Substitutions in a 73-residue minibinder against the coil containing protein from Gemmata massiliana

The target is the coil containing protein from Gemmata massiliana, possibly one domain of it.

Target sequence: MVEIGAIISFSEWVDQKSASINSDLSQALKAARAELESVITDREEQEAVLKEYQKLAEEAVKKDRKPMVLKMAWGAITAIVSAAECLPSLTKLGQLLHIIPKESVAS

Starting minibinder sequence: SEPLSPEEREEAKRRKVKRQVEVIRRLRAEGEFSDEELRREAERTLAEVLDPETAAKIVRSVMRETAEAAARN

The two are predicted to dock like this:
């Protein structure tokens, strides 16, 4: 069921920011959010992680994003999510935001 | 659908605070940010679940505790 009380969907919100970010980041933001929604089944944990995720996403779309704000939100997300390093979409997002180093980038 | 007891609500709050404190410790250990920047953002974040004065007290305590633990070990 679609939430009627929501202002706009996360996907629509990201699309509104498309002038500020590239398509790789746009796609990564959407994919990681959907991934978190699918792997967290406890309602309270899901609400908590998505609240922190929104903070991460809001900073990520800023032209002058601050790394400390990103890392604080990221840390809160990963403190809730067991085995977060095993989540491919979240990992890709963290690499794009320069929170996680890219391991096998060929020189 | 059953409401949480007052004890369960307080425990949920403590878990949230504990998670945020752990993040603060990790970021400070990494040393990328000034203590002032970290303190300000950490206080803002904890104030979402605590009154601002309590949030500030906790952050100050964590910042002091982290320095003392490093010296102790």
């Amino acid at each position: 069921m679609v939430e009627i009380g929501a202002i706009i969907s996360f996907s629509e919100w990201v699309d509104q920011k498309s002038a500020s970010i590239n398509s790789d980041l746009s796609q990564a933001l959407k994919a990681a959010r959907a991934e978190l929604e699918s792997v967290i089944t406890d309602r309270e944990e899901q609400e908590a992680v998505l609240k922190e995720y929104q903070k991460l996403a809001e900073e990520a779309v800023k032209k002058d994003r601050k790394p400390m704000v990103l890392k604080m939100a990221w840390g809160a997300i990963t403190a809730i999510v067991s085995a977060a390093e095993c989540l491919p979409s979240l990992t890709k997002l963290g690499q794009l935001l320069h929170i996680i180093p890219k391991e096998s980038v060929a020189s | 659908s059953e409401p949480l007891s007052p004890e369960e609500r307080e425990e949920a709050k403590r878990r949230k605070v504990k998670r945020q404190v752990e993040v603060i410790r990790r970021l400070r250990a990494e040393g990328e940010f000034s203590d002032e920047e970290l303190r300000r953002e950490a206080e803002r974040t904890l104030a979402e679940v605590l009154d601002p004065e309590t949030a500030a007290k906790i952050v100050r305590s964590v910042m002091r505790e982290t320095a003392e633990a490093a010296a102790r070990n």

Every structure and every effect described here is computed; no laboratory measurement of binding informs any of it.

Variant 1. The first substitution is Q20H, in the first helix of the binder. In the starting design, Q20 makes only slight contact with E52 and A76 of the target. The variant ranks better than the starting design, so H20 is carried forward in the new incumbent. In the model, H20 lies against A76, and the neighbouring binder residue R19 gains a salt bridge with E52. A likely reason is that the histidine ring offers more surface to the small, nonpolar A76 than the glutamine amide does, while remaining polar enough for a site that also contains E52.

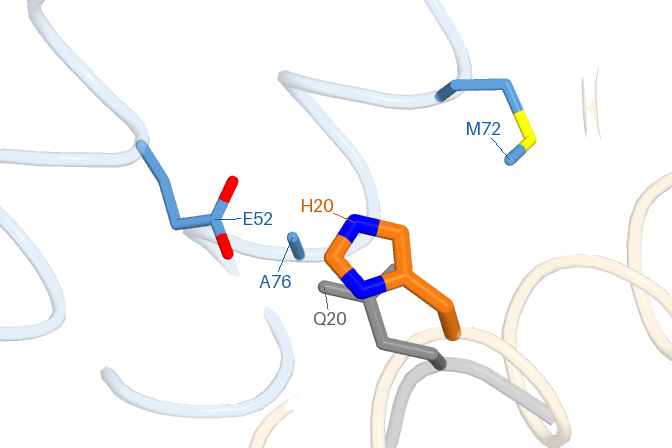
Q20H in close-up, with the old side chain in gray, the new one in orange and target residues E52, M72 and A76 in blue. The close-ups each come from a single predicted structure, whose polar contacts are dashed; only those that persist from model to model count as bonds in the text.

Variant 2. R19K + E32D changes two charged binder residues while keeping the sign of each charge. R19, in helix 1, forms a salt bridge with target E52 and lies along A79 and I80; E32, in the loop between the helices, pairs with target K71. Computed binding goes down by a large margin, and the incumbent stays. The model no longer places the binder reliably, so the new contacts of K19 and D32 cannot be read. Both new side chains are shorter or slimmer than the old ones, which may cost reach or contact, but the pair does not show which substitution matters more.

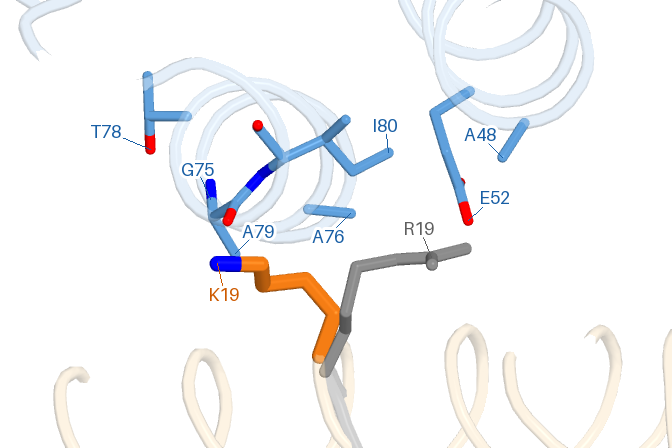
R19K, with the variant laid onto the earlier design's pose, near target residues A48, E52, G75, A76, T78, A79 and I80.

Variant 3. E8Q + E37G removes two negative charges from the binder. E8, in helix 1, lies at the margin of target E44, and E37, early in helix 2, just reaches target M68. The pair is predicted to be harmless, ranking about level with the incumbent, which is retained. Q8 and G37 keep the same marginal contacts with E44 and M68. The simplest inference is that neither side chain contributes much in this model, although two small opposing effects could also cancel.

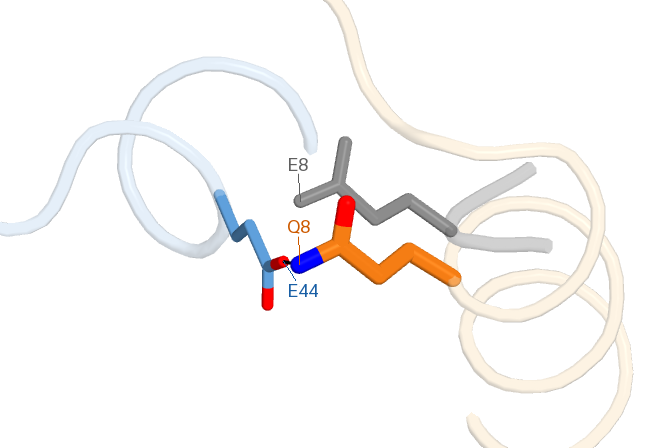
E8Q in close-up beside target residue E44.

Variant 4. T45L is a single substitution in helix 2 of the binder, where T45 rests against target M72. It exchanges a small, partly polar side chain for a larger, fully hydrophobic one. Predicted affinity is lower than the incumbent's, and T45 is kept. L45 still contacts M72, so the listed contacts do not explain the loss. The extra bulk of leucine may fit poorly in this position, but that is only an inference.

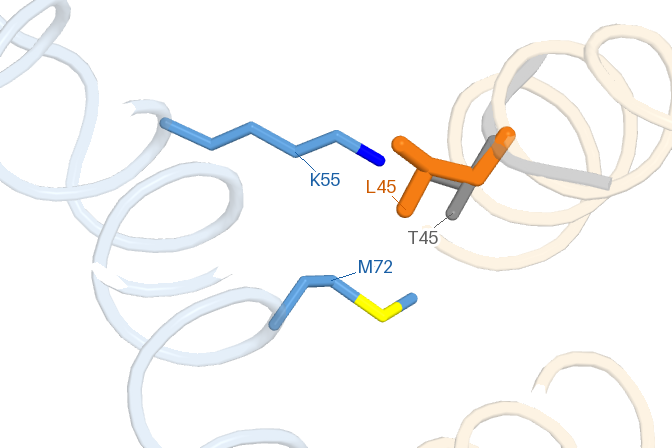
T45L in close-up near target residues K55 and M72.

Variant 5. E48R reverses the charge at a helix 2 position of the binder. In the incumbent, E48 forms a salt bridge with target K55. The substitution is predicted to diminish binding, and E48 remains. R48 now sits close to K55 with the same positive charge, so an attraction has become a repulsion. Because this is the only change, the result can be assigned to position 48, and the charge reversal is its likely cause.

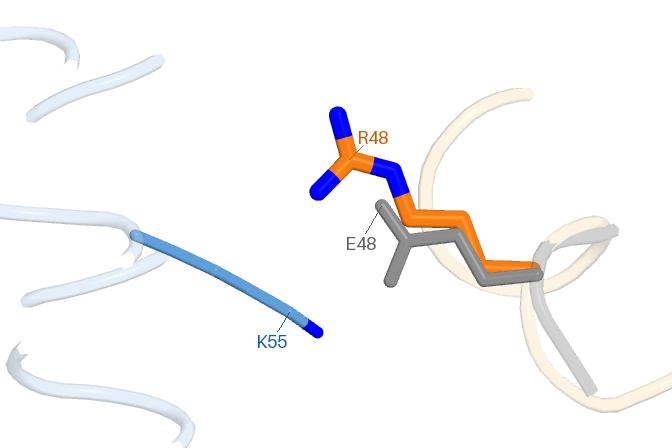
E48R in close-up beside target residue K55.

Variant 6. A12Y + R19K joins two substitutions in helix 1. A12 has a slight contact with target E44, and tyrosine would put a large aromatic ring there; R19 again starts with its salt bridge to E52 and its contact with A79 and I80. The variant ranks far worse, and the incumbent is unchanged. Its predicted placement on the target is unreliable, leaving no dependable contacts for Y12 or K19. Crowding by the tyrosine is one possible reason and the loss of arginine another; the pair cannot separate them.

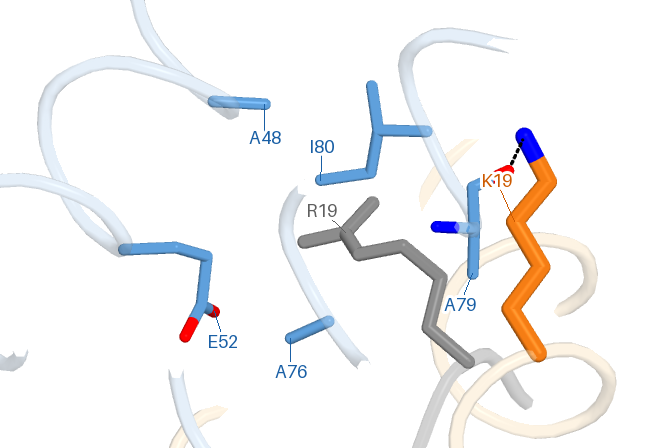
R19K in close-up near target residues A48, E52, A76, A79 and I80.

Variant 7. S1R + H20I changes the binder's first residue and the histidine carried forward from the first variant. S1 lies in the flexible N-terminal stretch, at the edge of target R43, while H20 contacts A76. The combination is predicted to be strongly harmful, so both original residues stay. R1 remains only marginally near R43, a residue of the same charge. I20 has no lasting contact with the target, and R19 loses its salt bridge with E52. Isoleucine cannot offer the polarity of histidine near E52, which may contribute, but S1R is not excluded as a cause.

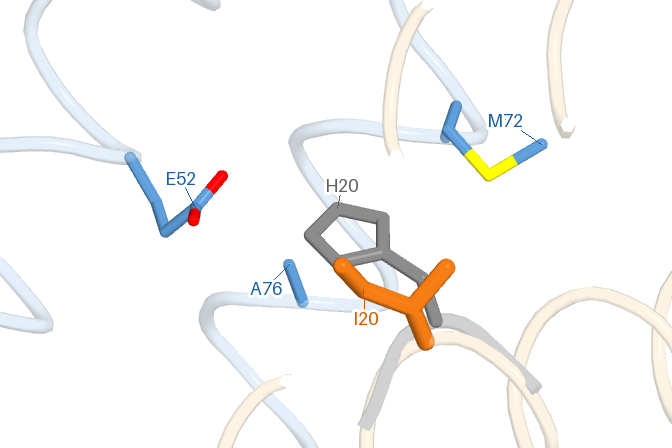
H20I in close-up near target residues E52, M72 and A76.

Variant 8. R15K + T45V is a conservative pair. R15, in helix 1 of the binder, forms a salt bridge with target E44, and T45, in helix 2, rests against M72. Computed binding goes up, and the incumbent now carries K15 and V45. The contacts alone would not have suggested this: K15 and V45 touch E44 and M72 only lightly, and R19 loses its salt bridge with E52. On the other side of the balance, H20 now reaches M72 as well as A76. That added contact with a hydrophobic side chain may help, but the gain belongs to the pair, not to either substitution.

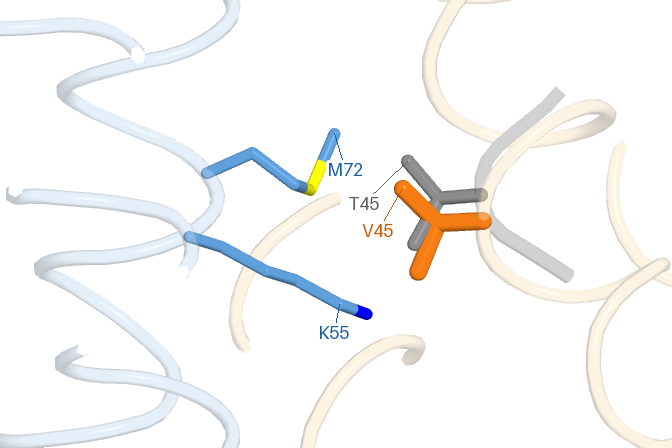
T45V in close-up near target residues K55 and M72.

Variant 9. R19Y + F33L alters two residues that both cover nonpolar parts of the target. R19 lies along A79 and I80 in the incumbent, and F33, in the loop between the helices, contacts P67, M68 and K71. Predicted affinity is much lower, and neither substitution is kept. The modelled pose is too uncertain to show what Y19 or L33 touches. Leucine lacks the broad aromatic ring of phenylalanine, and tyrosine lacks the positive charge of arginine; either loss could matter, and this variant does not distinguish them.

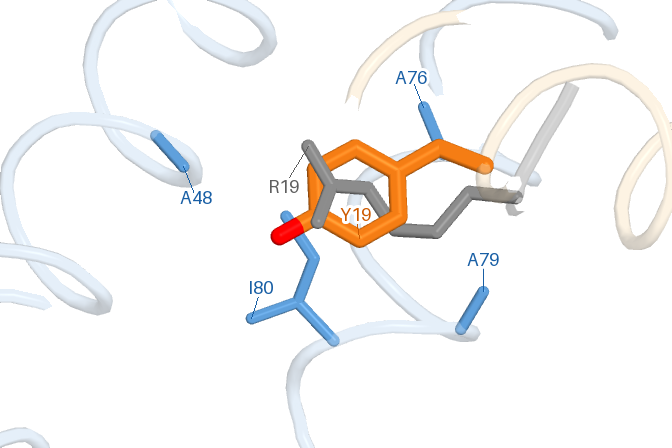
R19Y in close-up near target residues A48, A76, A79 and I80.

Variant 10. R26H tests a position farther along helix 1 of the binder, where R26 makes slight contact with target G75 and T78. The substitution leaves the computed ranking essentially where it was, and the incumbent keeps R26. H26 has no lasting contact with the target. Since those slight contacts disappear without a clear penalty, the arginine side chain probably adds little to the predicted interface here.

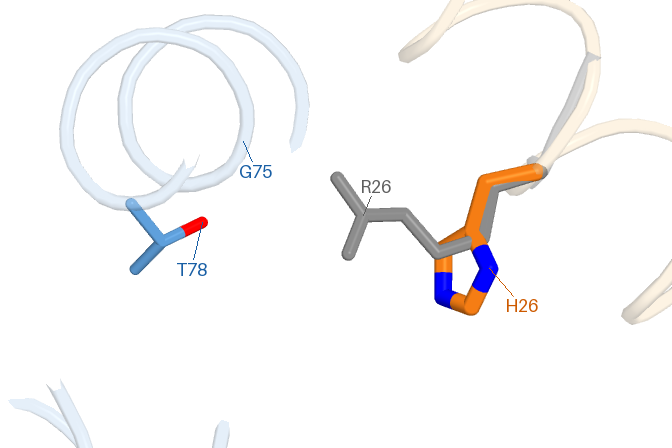
R26H in close-up near target residues G75 and T78.

Variant 11. E37F returns to the start of helix 2, this time as a single substitution. E37 only just reaches target M68, and phenylalanine replaces its charge with a large aromatic ring. The variant ranks worse, so E37 stays. F37 does settle against M68, a fuller contact than glutamate makes, yet the prediction does not improve. The contacts therefore do not explain the result; they show only that more hydrophobic contact at one residue is not sufficient.

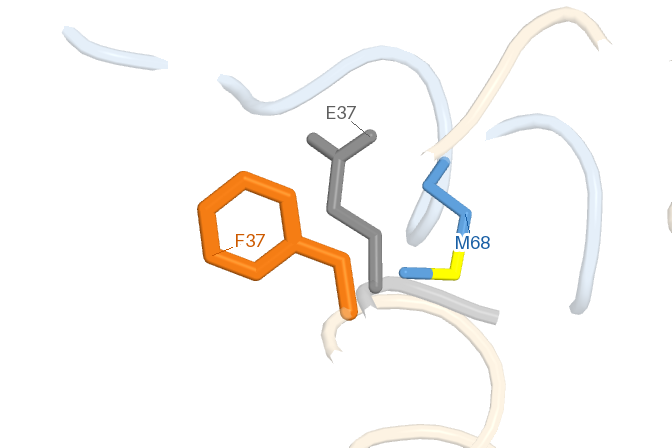
E37F in close-up beside target residue M68.

Variant 12. K16A + E48S affects two binder residues near the same target lysine. K16, in helix 1, lies close to K55 with like charge, whereas E48, in helix 2, forms a salt bridge with it. Together the substitutions are predicted to be harmful, and both residues are retained. A16 has no lasting target contact, and S48 only grazes K55. H20 gains a hydrogen bond to E52 but loses its contact with M72. Loss of the negative charge at position 48 is a plausible reason, in line with E48R, though the pair does not isolate it.

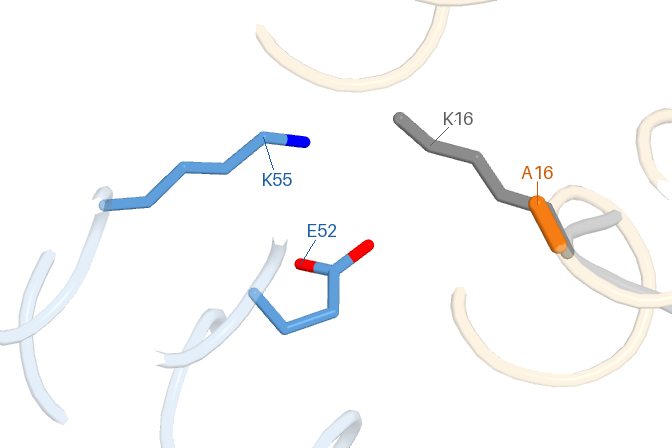
K16A in close-up near target residues E52 and K55.

Variant 13. L4R replaces a hydrophobic residue in the N-terminal loop of the binder, where L4 rests against target E47. Predicted binding is about the same as before, and L4 is kept. R4 forms a salt bridge with E47 but also comes close to K51, which carries the same charge. The favorable and unfavorable charge contacts may roughly offset each other, which would account for the small net effect.

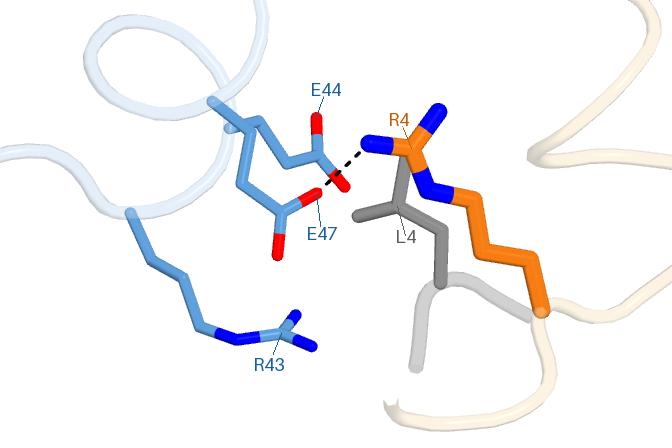
L4R in close-up near target residues R43, E44 and E47.

Variant 14. K15H + V45A changes the two residues introduced together in variant 8. K15 lies at the margin of target E44, and V45 at the margin of M72. Computed binding goes down, and the incumbent keeps both. H15 stays near E44, but A45 has no steady target contact. Elsewhere, H20 no longer touches A76 and I24 no longer touches M72. Alanine is smaller than valine, so part of the hydrophobic contact around M72 may be lost; a contribution from K15H remains possible.

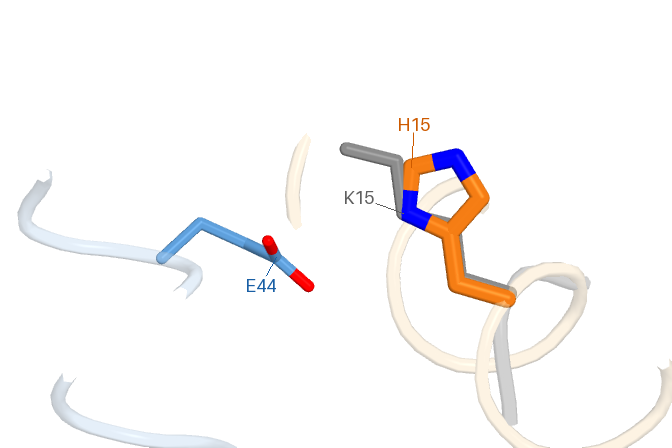
K15H in close-up beside target residue E44.

Variant 15. R19Y + R26S removes two positive charges from helix 1 of the binder. R19 lies along target A79 and I80, and R26 slightly touches G75 and T78. The variant is predicted to diminish binding severely, and both arginines remain. Here the pose is readable: Y19 still covers A79 and I80, while S26 has no lasting contact. Binder residue E30 even gains a salt bridge with K71, and K16 moves out of the unfavorable neighbourhood of K55. The listed contacts thus do not explain so large a loss, and the pair leaves its source open.

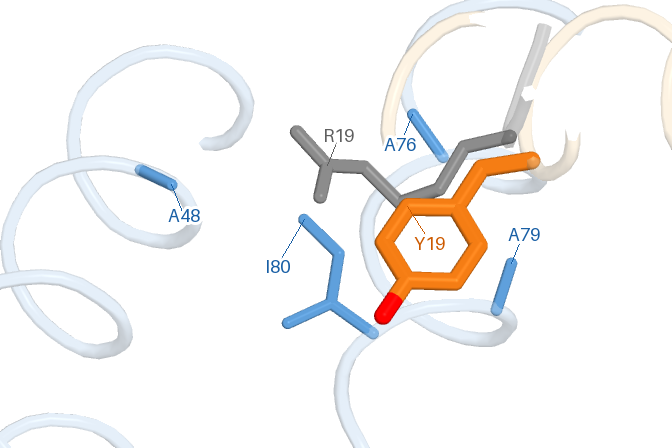
R19Y in close-up near target residues A48, A76, A79 and I80.

Variant 16. K16S + E41L removes one positive and one negative charge from the binder. K16, in helix 1, sits near target K55 with like charge; E41, in helix 2, lies against M68, V69 and M72. Predicted affinity is higher, and the new incumbent carries S16 and L41. S16 no longer contacts the target, while L41 covers the same three hydrophobic residues as E41 did. H20 gains a hydrogen bond to E52, and E37 now rests against M68. Relief of the repulsion at K55 and a better chemical match at the methionines are both reasonable inferences, but the two cannot be ranked.

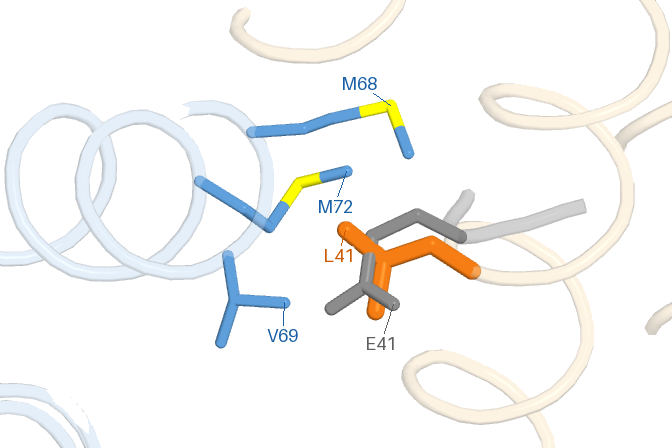
E41L in close-up near target residues M68, V69 and M72.

Variant 17. E8A + R19N shortens two charged side chains in helix 1. In the present incumbent, E8 forms a salt bridge with target R43, and R19 lies along A79 and I80. The pair is predicted to be harmful, so E8 and R19 stay. A8 has only a slight contact with E44, and N19 reaches A79 but not I80. A12 and K15 also lose their contacts with E44, and H20 loses M72. Shorter side chains that give up charge and reach offer a likely reason, without showing which position dominates.

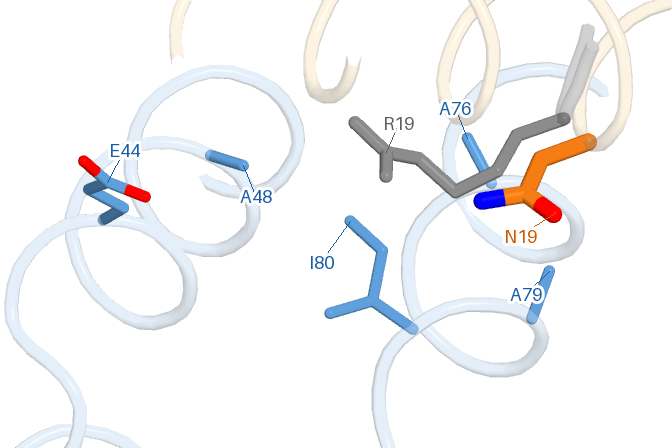
R19N in close-up near target residues E44, A48, A76, A79 and I80.

Variant 18. K15R + S16K returns a longer, positively charged residue to each of two adjacent helix 1 positions. K15 forms a salt bridge with target E44 in the incumbent, and S16 has no steady target contact. The variant ranks far worse, and K15 and S16 are retained. R15 loses its contact with E44, as does A12. K16 forms a salt bridge with E52 but again lies close to K55. Renewed repulsion at K55 and the lost pairing with E44 may both contribute, although the size of the drop exceeds what these contacts readily explain.

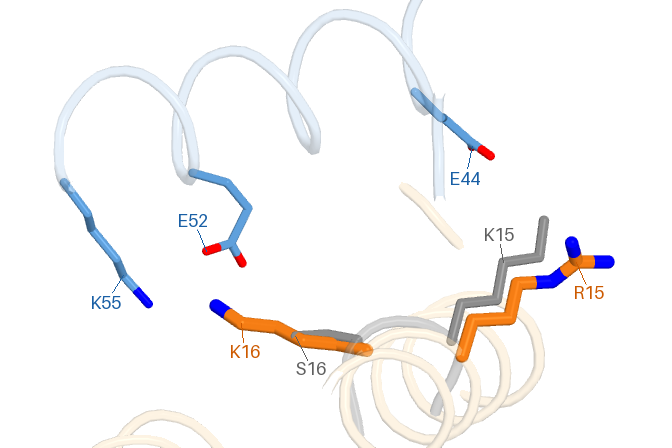
S16K and K15R in close-up near target residues E44, E52 and K55.

Variant 19. R19Y + H20W places two large aromatic residues side by side in helix 1. R19 lies along target A79 and I80, while H20 forms a hydrogen bond to E52 and contacts M72 and A76. The pair is predicted to be strongly harmful, and the incumbent is not replaced. The model gives no dependable placement for the binder, so contacts of Y19 and W20 remain unknown. Tryptophan is much larger than histidine and may crowd the site, but the simultaneous change at position 19 prevents a firm assignment.

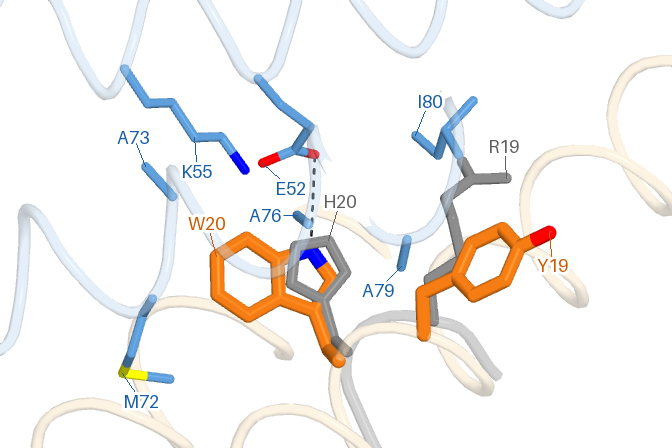
H20W and R19Y in close-up near target residues E52, K55, M72, A73, A76, A79 and I80.

The best design overall is the incumbent from variant 16. It differs from the starting design by R15K, K16S, Q20H, E41L and T45V, and its predicted binding is far better.

Final minibinder sequence: SEPLSPEEREEAKRKSVKRHVEVIRRLRAEGEFSDEELRRLAERVLAEVLDPETAAKIVRSVMRETAEAAARN

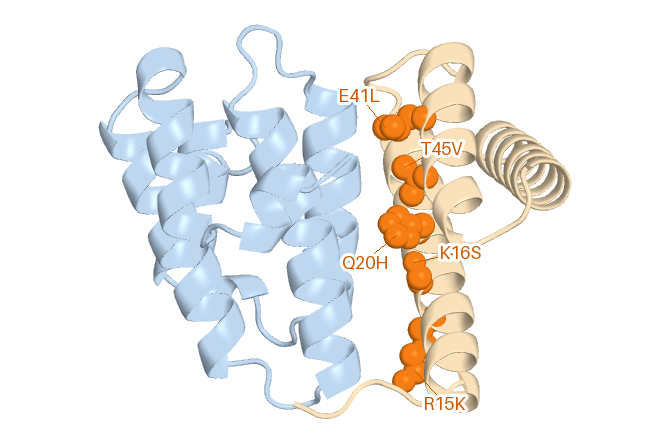
The whole final complex, with the target in pale blue, the binder in pale orange and the side chains that differ from the starting design as orange spheres.

What this target wants from a binder, as far as the predictions favor anything, is a hydrophobic centre framed by matched charges. The centre is the target's M68, V69, M72, G75 and A76. In the final model it is covered by V23, I24, L27, F33, L38 and L41 of the binder, with H20 at the edge. Leucine at position 41 is part of a favorable pair, and F33 is best left in place, though its only replacement came together with R19Y.

Position 20 favors a side chain that is both flat and polar. Histidine is the one substitution there supported on its own; isoleucine and tryptophan each appear in much poorer variants, but always with a second change. Position 45 appears to favor a modest size: leucine alone is unfavorable, valine belongs to a favorable pair and alanine to an unfavorable one.

Around the centre, the predictions favor charges opposite to those of the target. Negative E2 and E8 face R43, E32 faces K71 and E48 faces K55, while positive K15 faces E44. The evidence is clearest at position 48, where arginine alone is unfavorable. Position 8 is less certain, since glutamine is tolerated in an earlier incumbent alongside E37G. Position 16, near K55, is better without a positive charge, although every test there is paired.

R19 deserves the most caution. Lysine, tyrosine and asparagine all occur in poorer variants, always with a partner, so arginine is the favored choice without being proven essential. Positions 4 and 26 look more tolerant, at least of L4R and R26H. The main things to avoid are positive charge beside K55, extra bulk at positions 37 and 45, and the assumption that a new contact must improve predicted binding: F37 gains one with M68, and the variant still ranks worse.